Designing a nanobody against a Variovorax PAS fold-4 protein

The target is a PAS fold-4 domain-containing protein from an unclassified Variovorax.

Target sequence: MLAYWDSSLLCRFANRAYERWFGVKGSSLFDTSIQDLLGPELFAANEPFIRAALRGVPQEFERLVPHPDGTLRPSLARYLPHVVNGKVLGFVVEVTEVTSLHEEREQLRRRVEDLERQNASLSRSQEALRLALAAMGSP

Starting nanobody, with both chains numbered sequentially: QVQLVESGGGLVQPRGSLRLSCAASGFKFKFYYISWYRQAPGKEREMVSTISGGGDETNYSDSVKGRFTISRDNAKNTVYLHMNSLKPEDTAVYYCNARNFFQSPWGQGTQVTVSS

Modelled complex:
């Protein structure tokens, strides 16, 4: 489950797993504020983690996530700041369900690999855009 | 404050019909799956039906397929369960549940009794 929130707390990307947890389809989460998504009570509870991520401090914590079968399942939440030249542009939210210790280790290993690939891709895209903009500024 | 309030329960004859309502407040209703569960005396609570936030995905337990219909009105923050062809085994307390990634509040329930 992956989503990206900008420094103004607006959703700029959410994958299909994230959208399915909210029961909406298409791009309906795009440009939605995290305050609107959570409502005032849940936002207040999550605000310390959000503000730490906006200061560039990675966050990792466990939470109970409601499962479709009516149970609460422990999950690992990660807030990963997107920092460019010392400025926090936003953060990535990743959530994975904790199952058994063996499955948990294997899931975490795959998640780290996926995140590393996504960060590298984002960094390459940002660098390519920076170079393109610099080239356009040299007429 | 998050609230879910069920209504529309009551006593009904076999093969009759009933409409339950679940009114929601205190959260962004369109971002929640809404489900109906029921619990008969001495039995576990069981899922009856679920509807997605946008209303385009619905699911039903096998015991109610073809007889019950779930719908939602996001403008009124309300979900309905239309129950047709009711049977004595449908007698239970019916609960409304809203669910997304962050929370899963429950209503207090409404009694449905189908006379034998």
């Amino acid at each position: 489950m992956l989503a990206y929130w900008d420094s103004s707390l607006l959703c700029r990307f959410a994958n299909r797993a994230y959208e399915r947890w909210f029961g909406v389809k298409g791009s309906s989460l795009f440009d939605t504020s995290i305050q609107d998504l959570l409502g005032p009570e849940l936002f207040a509870a999550n605000e310390p983690f959000i503000r730490a991520a906006l200061r560039g401090v990675p966050q990792e914590f466990e939470r109970l996530v409601p499962h479709p079968d009516g149970t609460l399942r422990p999950s690992l939440a990660r807030y990963l700041p997107h920092v460019v030249n010392g400025k926090v542009l936003g953060f990535v939210v990743e959530v994975t369900e904790v199952t058994s210790l063996h499955e948990e280790r294997e899931q975490l290993r795959r998640r780290v690999e996926d995140l590393e690939r996504q960060n590298a891709s984002l960094s390459r895209s940002q660098e390519a855009l920076r170079l393109a903009l610099a080239a356009m500024g040299s007429p | 404050q998050v609230q879910l309030v069920e209504s529309g329960g009551g006593l009904v004859q076999p093969r009759g019909s009933l409409r339950l309502s679940c009114a929601a407040s205190g959260f962004k209703f369109k971002f929640y799956y809404i489900s109906w569960y029921r619990q008969a005396p001495g039995k576990e609570r069981e899922m009856v039906s679920t509807i997605s936030g946008g209303g385009d995905e619905t699911n039903y337990s096998d015991s109610v397929k073809g007889r019950f219909t779930i719908s939602r009105d996001n403008a009124k923050n309300t979900v309905y369960l239309h129950m047709n062809s009711l049977k004595p085994e449908d007698t239970a307390v019916y609960y409304c549940n809203a669910r997304n990634f962050f929370q899963s509040p429950w209503g207090q329930g409404t009694q449905v009794t189908v006379s034998s």

Every structure and every effect on binding described here comes from computation, and none has been measured.

Q: What happens when the binder's CDR1 takes the mutation Y32V?

A: The change is computed to be unfavorable. It trades an aromatic ring for a short, branched side chain. Neither version has a reliable placement on the target, so contacts cannot explain the difference. The starting design remains the parent sequence, the best so far and the basis for the next round.

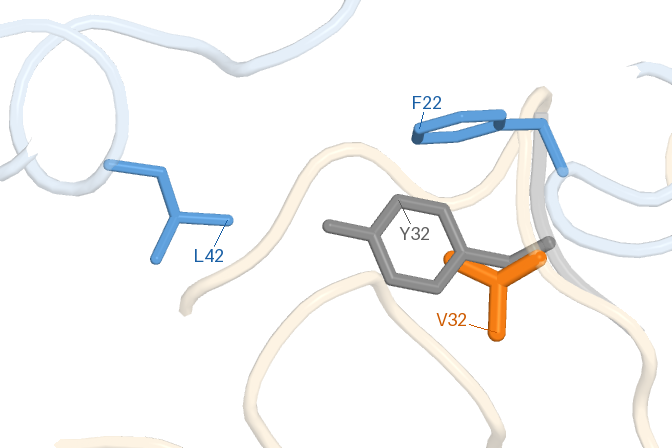
Y32V beside target F22 and L42, with the old side chain gray, the new one orange and target residues blue. Here and below, any dashes link polar atoms that lie close in one sampled model; the discussion ignores those that don't recur across predictions.

Q: How does F31N, next door in CDR1, fare?

A: This mutation is also computed to be unfavorable and is dropped. A hydrophobic ring becomes a small polar amide, but the docking is too uncertain to show what either touches.

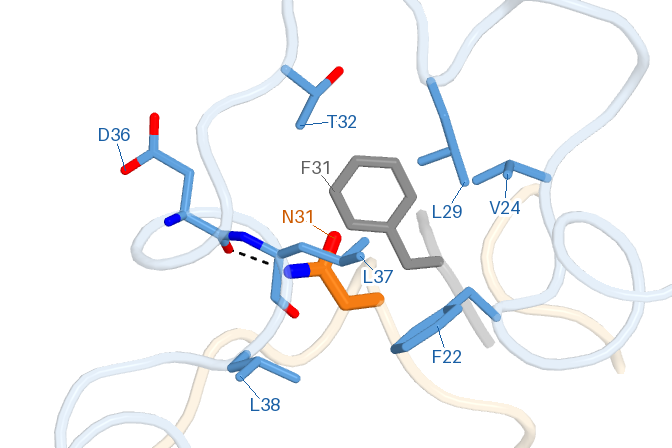
F31N among target residues including L29, T32, D36 and L37.

Q: What about G53N in CDR2 with F102Y and Q103E in CDR3?

A: Together they are computed to be unfavorable, and the parent sequence stays. They add an amide, a hydroxyl and a negative charge, whose effects cannot be separated or tied to a dependable structure.

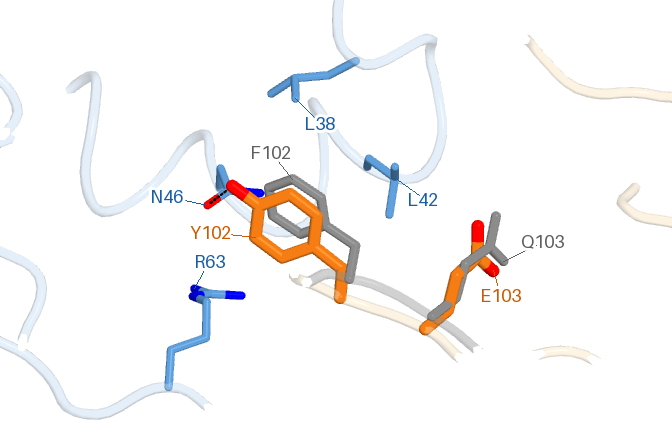
F102Y and Q103E near target L38, L42, N46 and R63, with the old binder laid onto the new pose.

Q: What does G53S do alone?

A: It is computed to be unfavorable and is set aside. Serine allows the backbone less freedom than glycine, though without a settled binding geometry the cause is unknown.

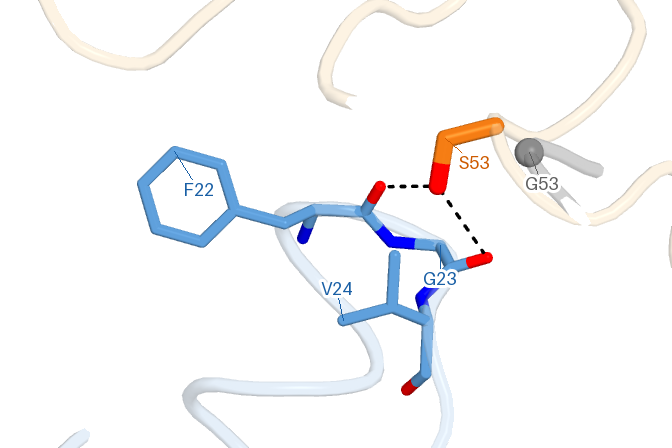
G53S beside target F22, G23 and V24.

Q: How do Y33S, D56L and F102H, one in each CDR, perform?

A: The trio is computed to be unfavorable, so none is kept. CDR1 loses a ring, CDR2 loses a charge and CDR3 becomes more polar, while the binder's placement stays unresolved.

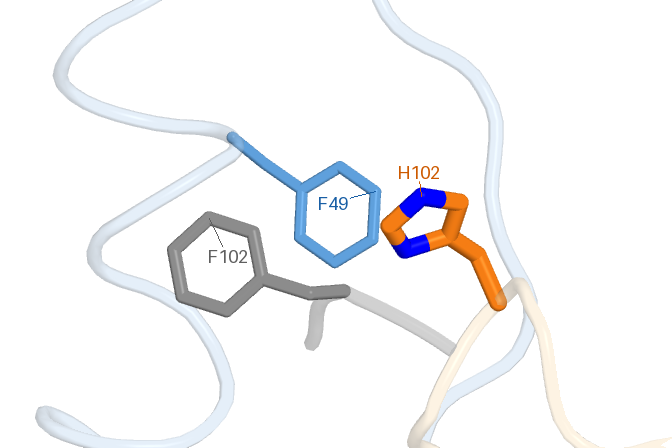
F102H near target F49, with the old binder laid onto the new pose.

Q: What if CDR2 takes G53R?

A: Arginine is computed to be unfavorable here, as serine is, and glycine stays. The model gives no trustworthy location for the long, positively charged side chain.

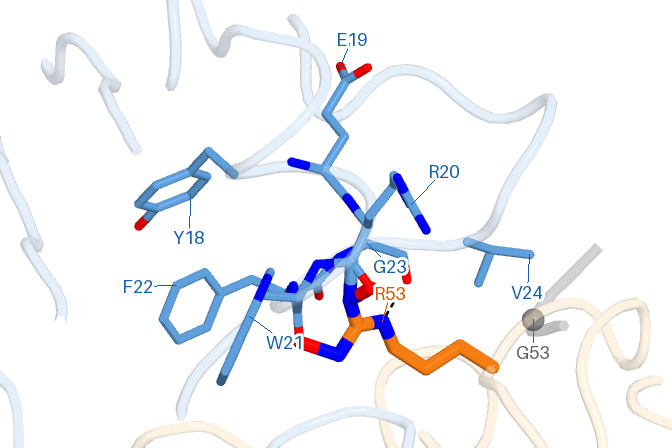
G53R alongside the target stretch from Y18 to V24.

Q: What comes of Y33R in CDR1 with R99Q and N100Y in CDR3?

A: This round is computed to be unfavorable and is discarded. In effect, a positive charge and an aromatic ring swap loops, with no reliable contacts to interpret.

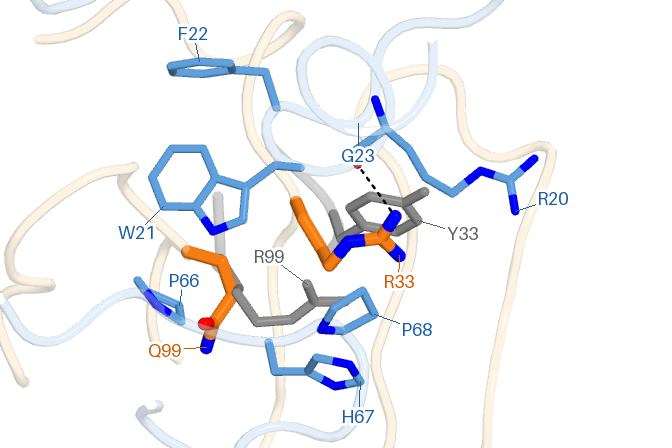
Y33R and R99Q with target R20 to G23 and P66 to P68.

Q: And Y33E alone?

A: Replacing this CDR1 ring with an acid is computed to be unfavorable, so tyrosine remains. The complex is again too uncertain to supply a reason.

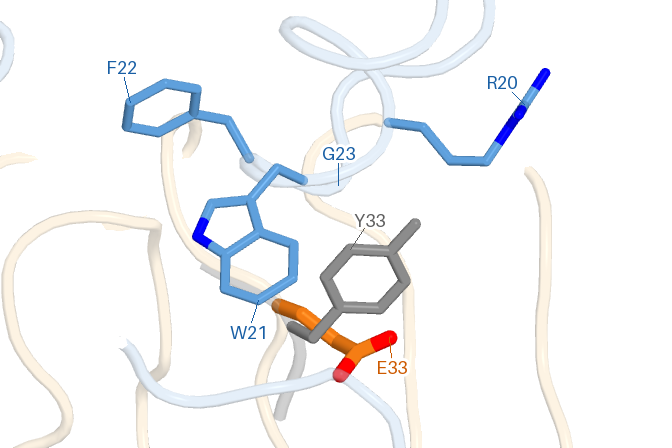
Y33E beside target R20, W21, F22 and G23.

Q: How does E57P in CDR2 combine with R99N and F101Y in CDR3?

A: The combination is computed to be unfavorable, leaving the parent sequence unchanged. It removes two charges, constrains the CDR2 backbone and adds a hydroxyl, without yielding a well-defined complex.

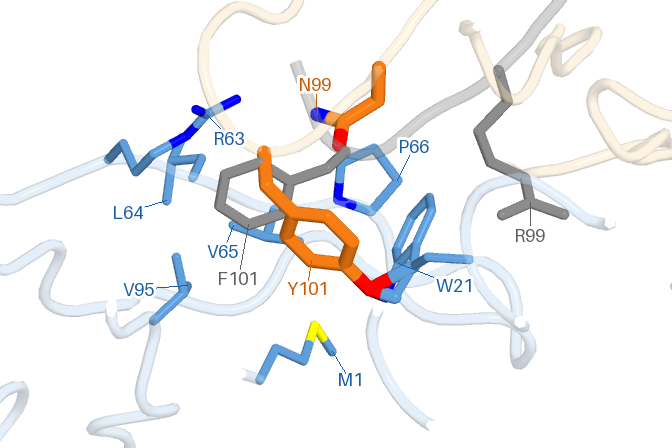
F101Y and R99N near target residues including W21, V65, P66 and V95.

Q: What does K28S do in CDR1?

A: It is computed to be strongly favorable and gives the new parent sequence. The binder now has a credible placement, in which S28 hydrogen-bonds to the backbone of target D36 and G39, at the end of a helix. A short hydroxyl side chain probably permits a close approach that the long lysine obstructs.

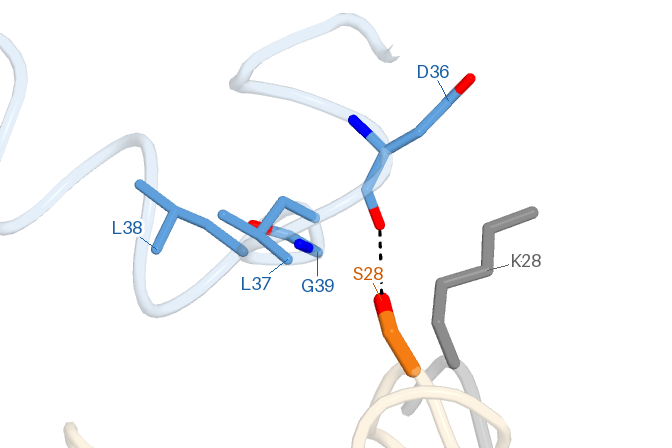
K28S beside target D36, L37, L38 and G39.

Q: What follows from S28K, G53N and Q103E, spread across the three CDRs?

A: They are computed to be strongly unfavorable and are dropped. In the parent sequence, S28 bonds to the target backbone, G53 shares a backbone hydrogen bond with target G23, and Q103 rests against target L42. The variant loses that defined arrangement. Restoring lysine is a likely cause, given the previous round, but the other mutations may contribute.

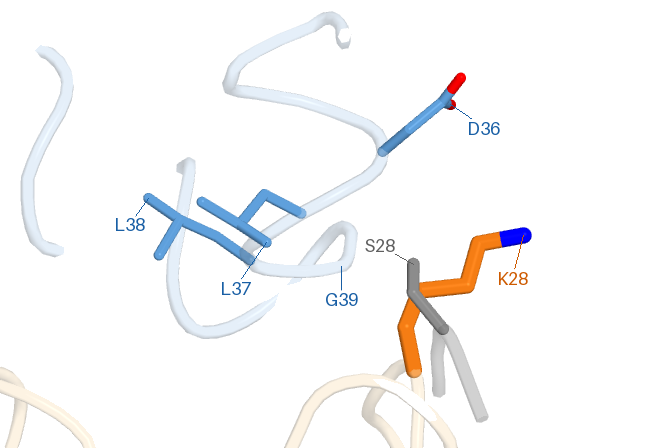
S28K beside target D36, L37, L38 and G39.

Q: What about S28Y, G54H and F101Y, again one per CDR?

A: This set is computed to be strongly unfavorable, and the parent sequence stands. Before the change, S28 sits against the target backbone, G54 makes a backbone hydrogen bond with target G23, and F101 nestles among target M1, W21, F22, R63, V65 and V95. Afterward, the docking is uncertain. All three residues grow, so crowding is plausible, though none can be singled out.

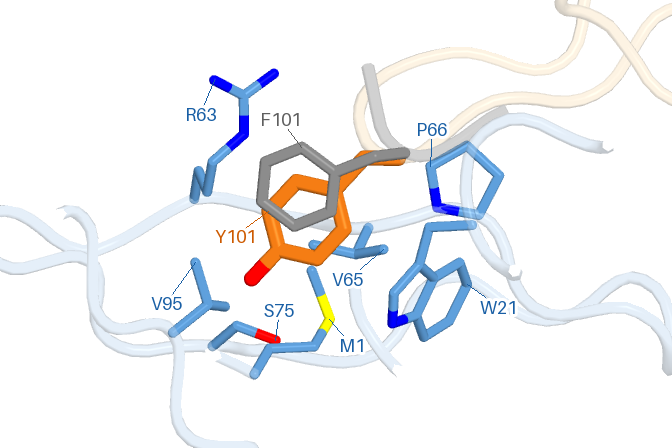
F101Y near target W21, R63, V65 and V95, with the variant laid onto the earlier design's pose.

Q: How do D56S in CDR2 and R99Y and F101D in CDR3 fare?

A: The result is computed to be strongly unfavorable, and none is retained. In the parent sequence, D56 only grazes target K25, while R99 lies along target P66, H67 and P68. The variant cannot be placed reliably. Putting a charge into the largely hydrophobic site of binder F101 could be costly, but this round does not isolate that effect.

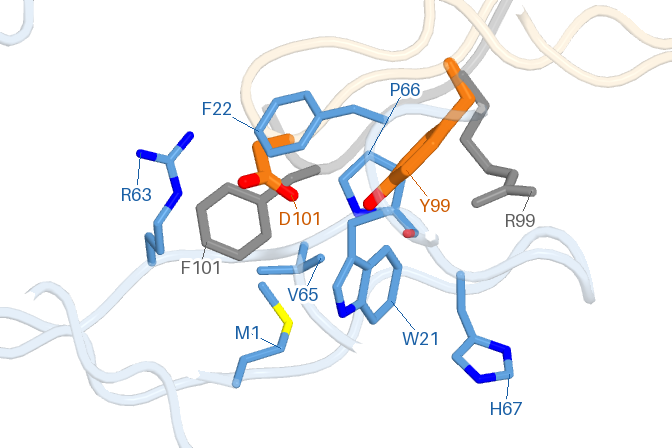
F101D and R99Y near target W21, F22, V65 and P66, with the variant laid onto the earlier design's pose.

Q: What is the effect of S52N in CDR2?

A: It is computed to be favorable and joins the parent sequence. Serine hardly reaches target G23, whereas asparagine lies against it and hydrogen-bonds to its backbone. Glycine leaves the target backbone accessible, which may suit the longer amide. The gain comes despite binder G54 losing its own backbone bond to that glycine.

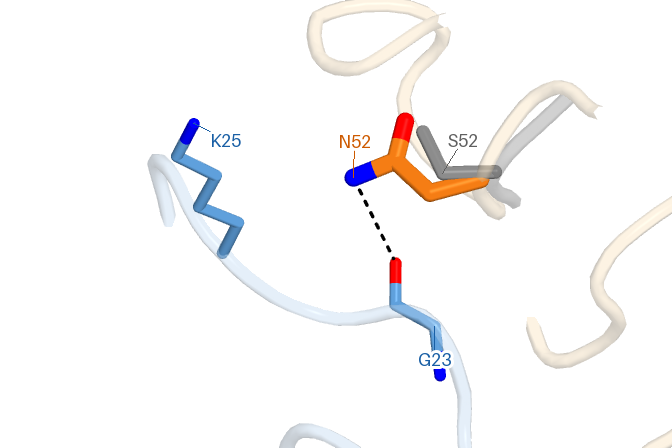
S52N beside target G23 and K25.

Q: How does CDR1 respond to Y32I?

A: Isoleucine is computed to be strongly unfavorable, so tyrosine stays. Y32 only brushes target F22 and L42, yet the variant has no dependable placement. Such light contacts do not explain the size of the loss. The ring may support the binder's loop shape, which would also fit the Y32V result.

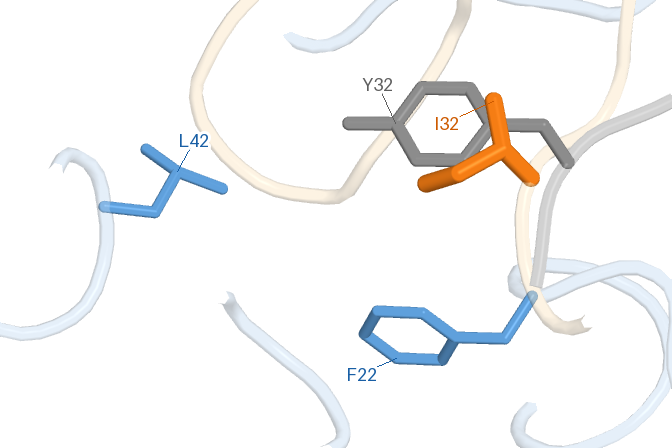
Y32I beside target F22 and L42.

Q: What happens with G53S and G54D in CDR2 plus F101M in CDR3?

A: The three are computed to be favorable together, and all are carried forward. S53 keeps the backbone bond to target G23, presses against that residue and adds a hydrogen bond to the backbone of target F22. Where G54 only skims target G23, D54 hydrogen-bonds to the backbone of target K25, G26 and S27 and to the S27 side chain. A carboxylate is well suited to the donors of such a loop.

M101 retains phenylalanine's backbone bond to target W21 and its packing with target F22, V65 and V95, while exchanging packing against M1, W21 and R63 for Y18. Elsewhere, binder F31 loses its contact with target V24. No single mutation can take the credit, and G53S alone is computed to be unfavorable in the starting design.

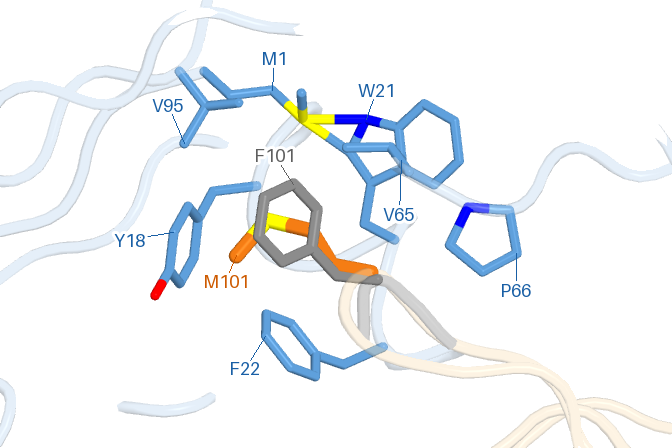
F101M among target residues including Y18, W21, F22, V65 and V95.

Q: What does N52S do in this CDR2?

A: The reversal is computed to be unfavorable, and asparagine is kept. Serine gives up the hydrogen bond and close fit with target G23, and binder D54 also loses its bonds to target G26 and S27. This suggests that N52 both contacts the target and positions the rest of its own loop.

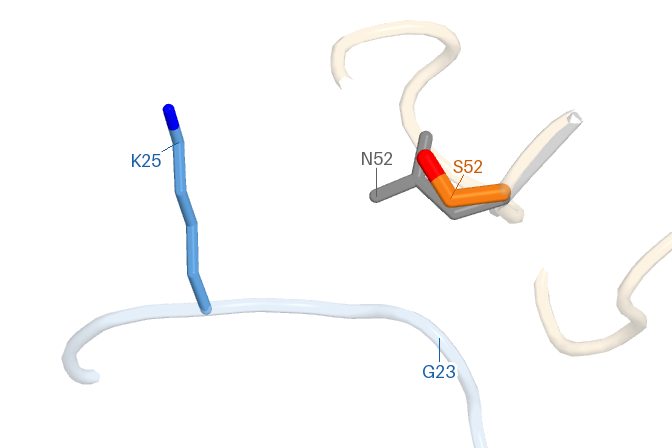
N52S beside target G23 and K25.

Q: How does N100T fare in CDR3?

A: Threonine is computed to be strongly unfavorable and is not adopted. N100 leans on target F22, whereas the variant has no clear docking position. Branching close to the backbone may disturb CDR3, although the contacts alone do not establish this.

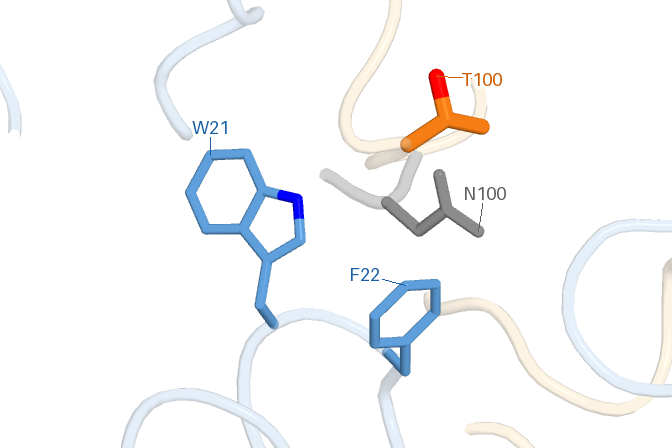
N100T beside target W21 and F22.

The best design overall carries K28S, S52N, G53S, G54D and F101M. It is computed to be far more favorable than the start, with a confidently predicted interface.

Final sequence: QVQLVESGGGLVQPRGSLRLSCAASGFSFKFYYISWYRQAPGKEREMVSTINSDGDETNYSDSVKGRFTISRDNAKNTVYLHMNSLKPEDTAVYYCNARNMFQSPWGQGTQVTVSS

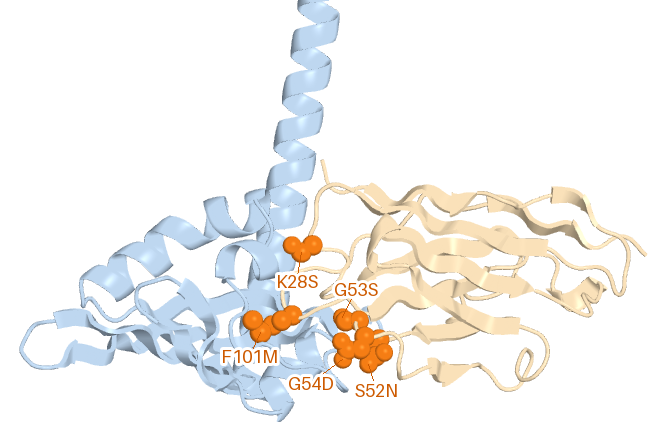
The final complex, with the target pale blue, the binder pale orange and side chains that differ from the start as orange spheres.

The predictions favor a binder that combines hydrogen bonds to the target's backbone with hydrophobic packing. In CDR1, they favor a small hydroxyl side chain at position 28, facing target D36 and G39, and aromatic residues at 31 to 33. In the final model, F31 covers target L29, T32, D36 and L37, and Y33 bonds to the backbone of target R20.

In CDR2, they favor compact polar residues along target F22 to S27. Asparagine at 52 has support from single mutations in both directions, while S53 and D54 are supported only as a group with M101. Binder E57 adds a modelled salt bridge to target R20.

In CDR3, the favored design offers hydrophobic side chains, with M101 against target Y18, F22, V65 and V95, and F102 against target F22, L38, L42 and R63. It also keeps R99 along target P66 to P68 and N100 against target F22.

The predictions argue most clearly against lysine at binder position 28, valine or isoleucine at 32, and threonine at 100. Tyrosine at 28 and tyrosine or aspartate at 101 also look risky, though that evidence comes only from combined mutations.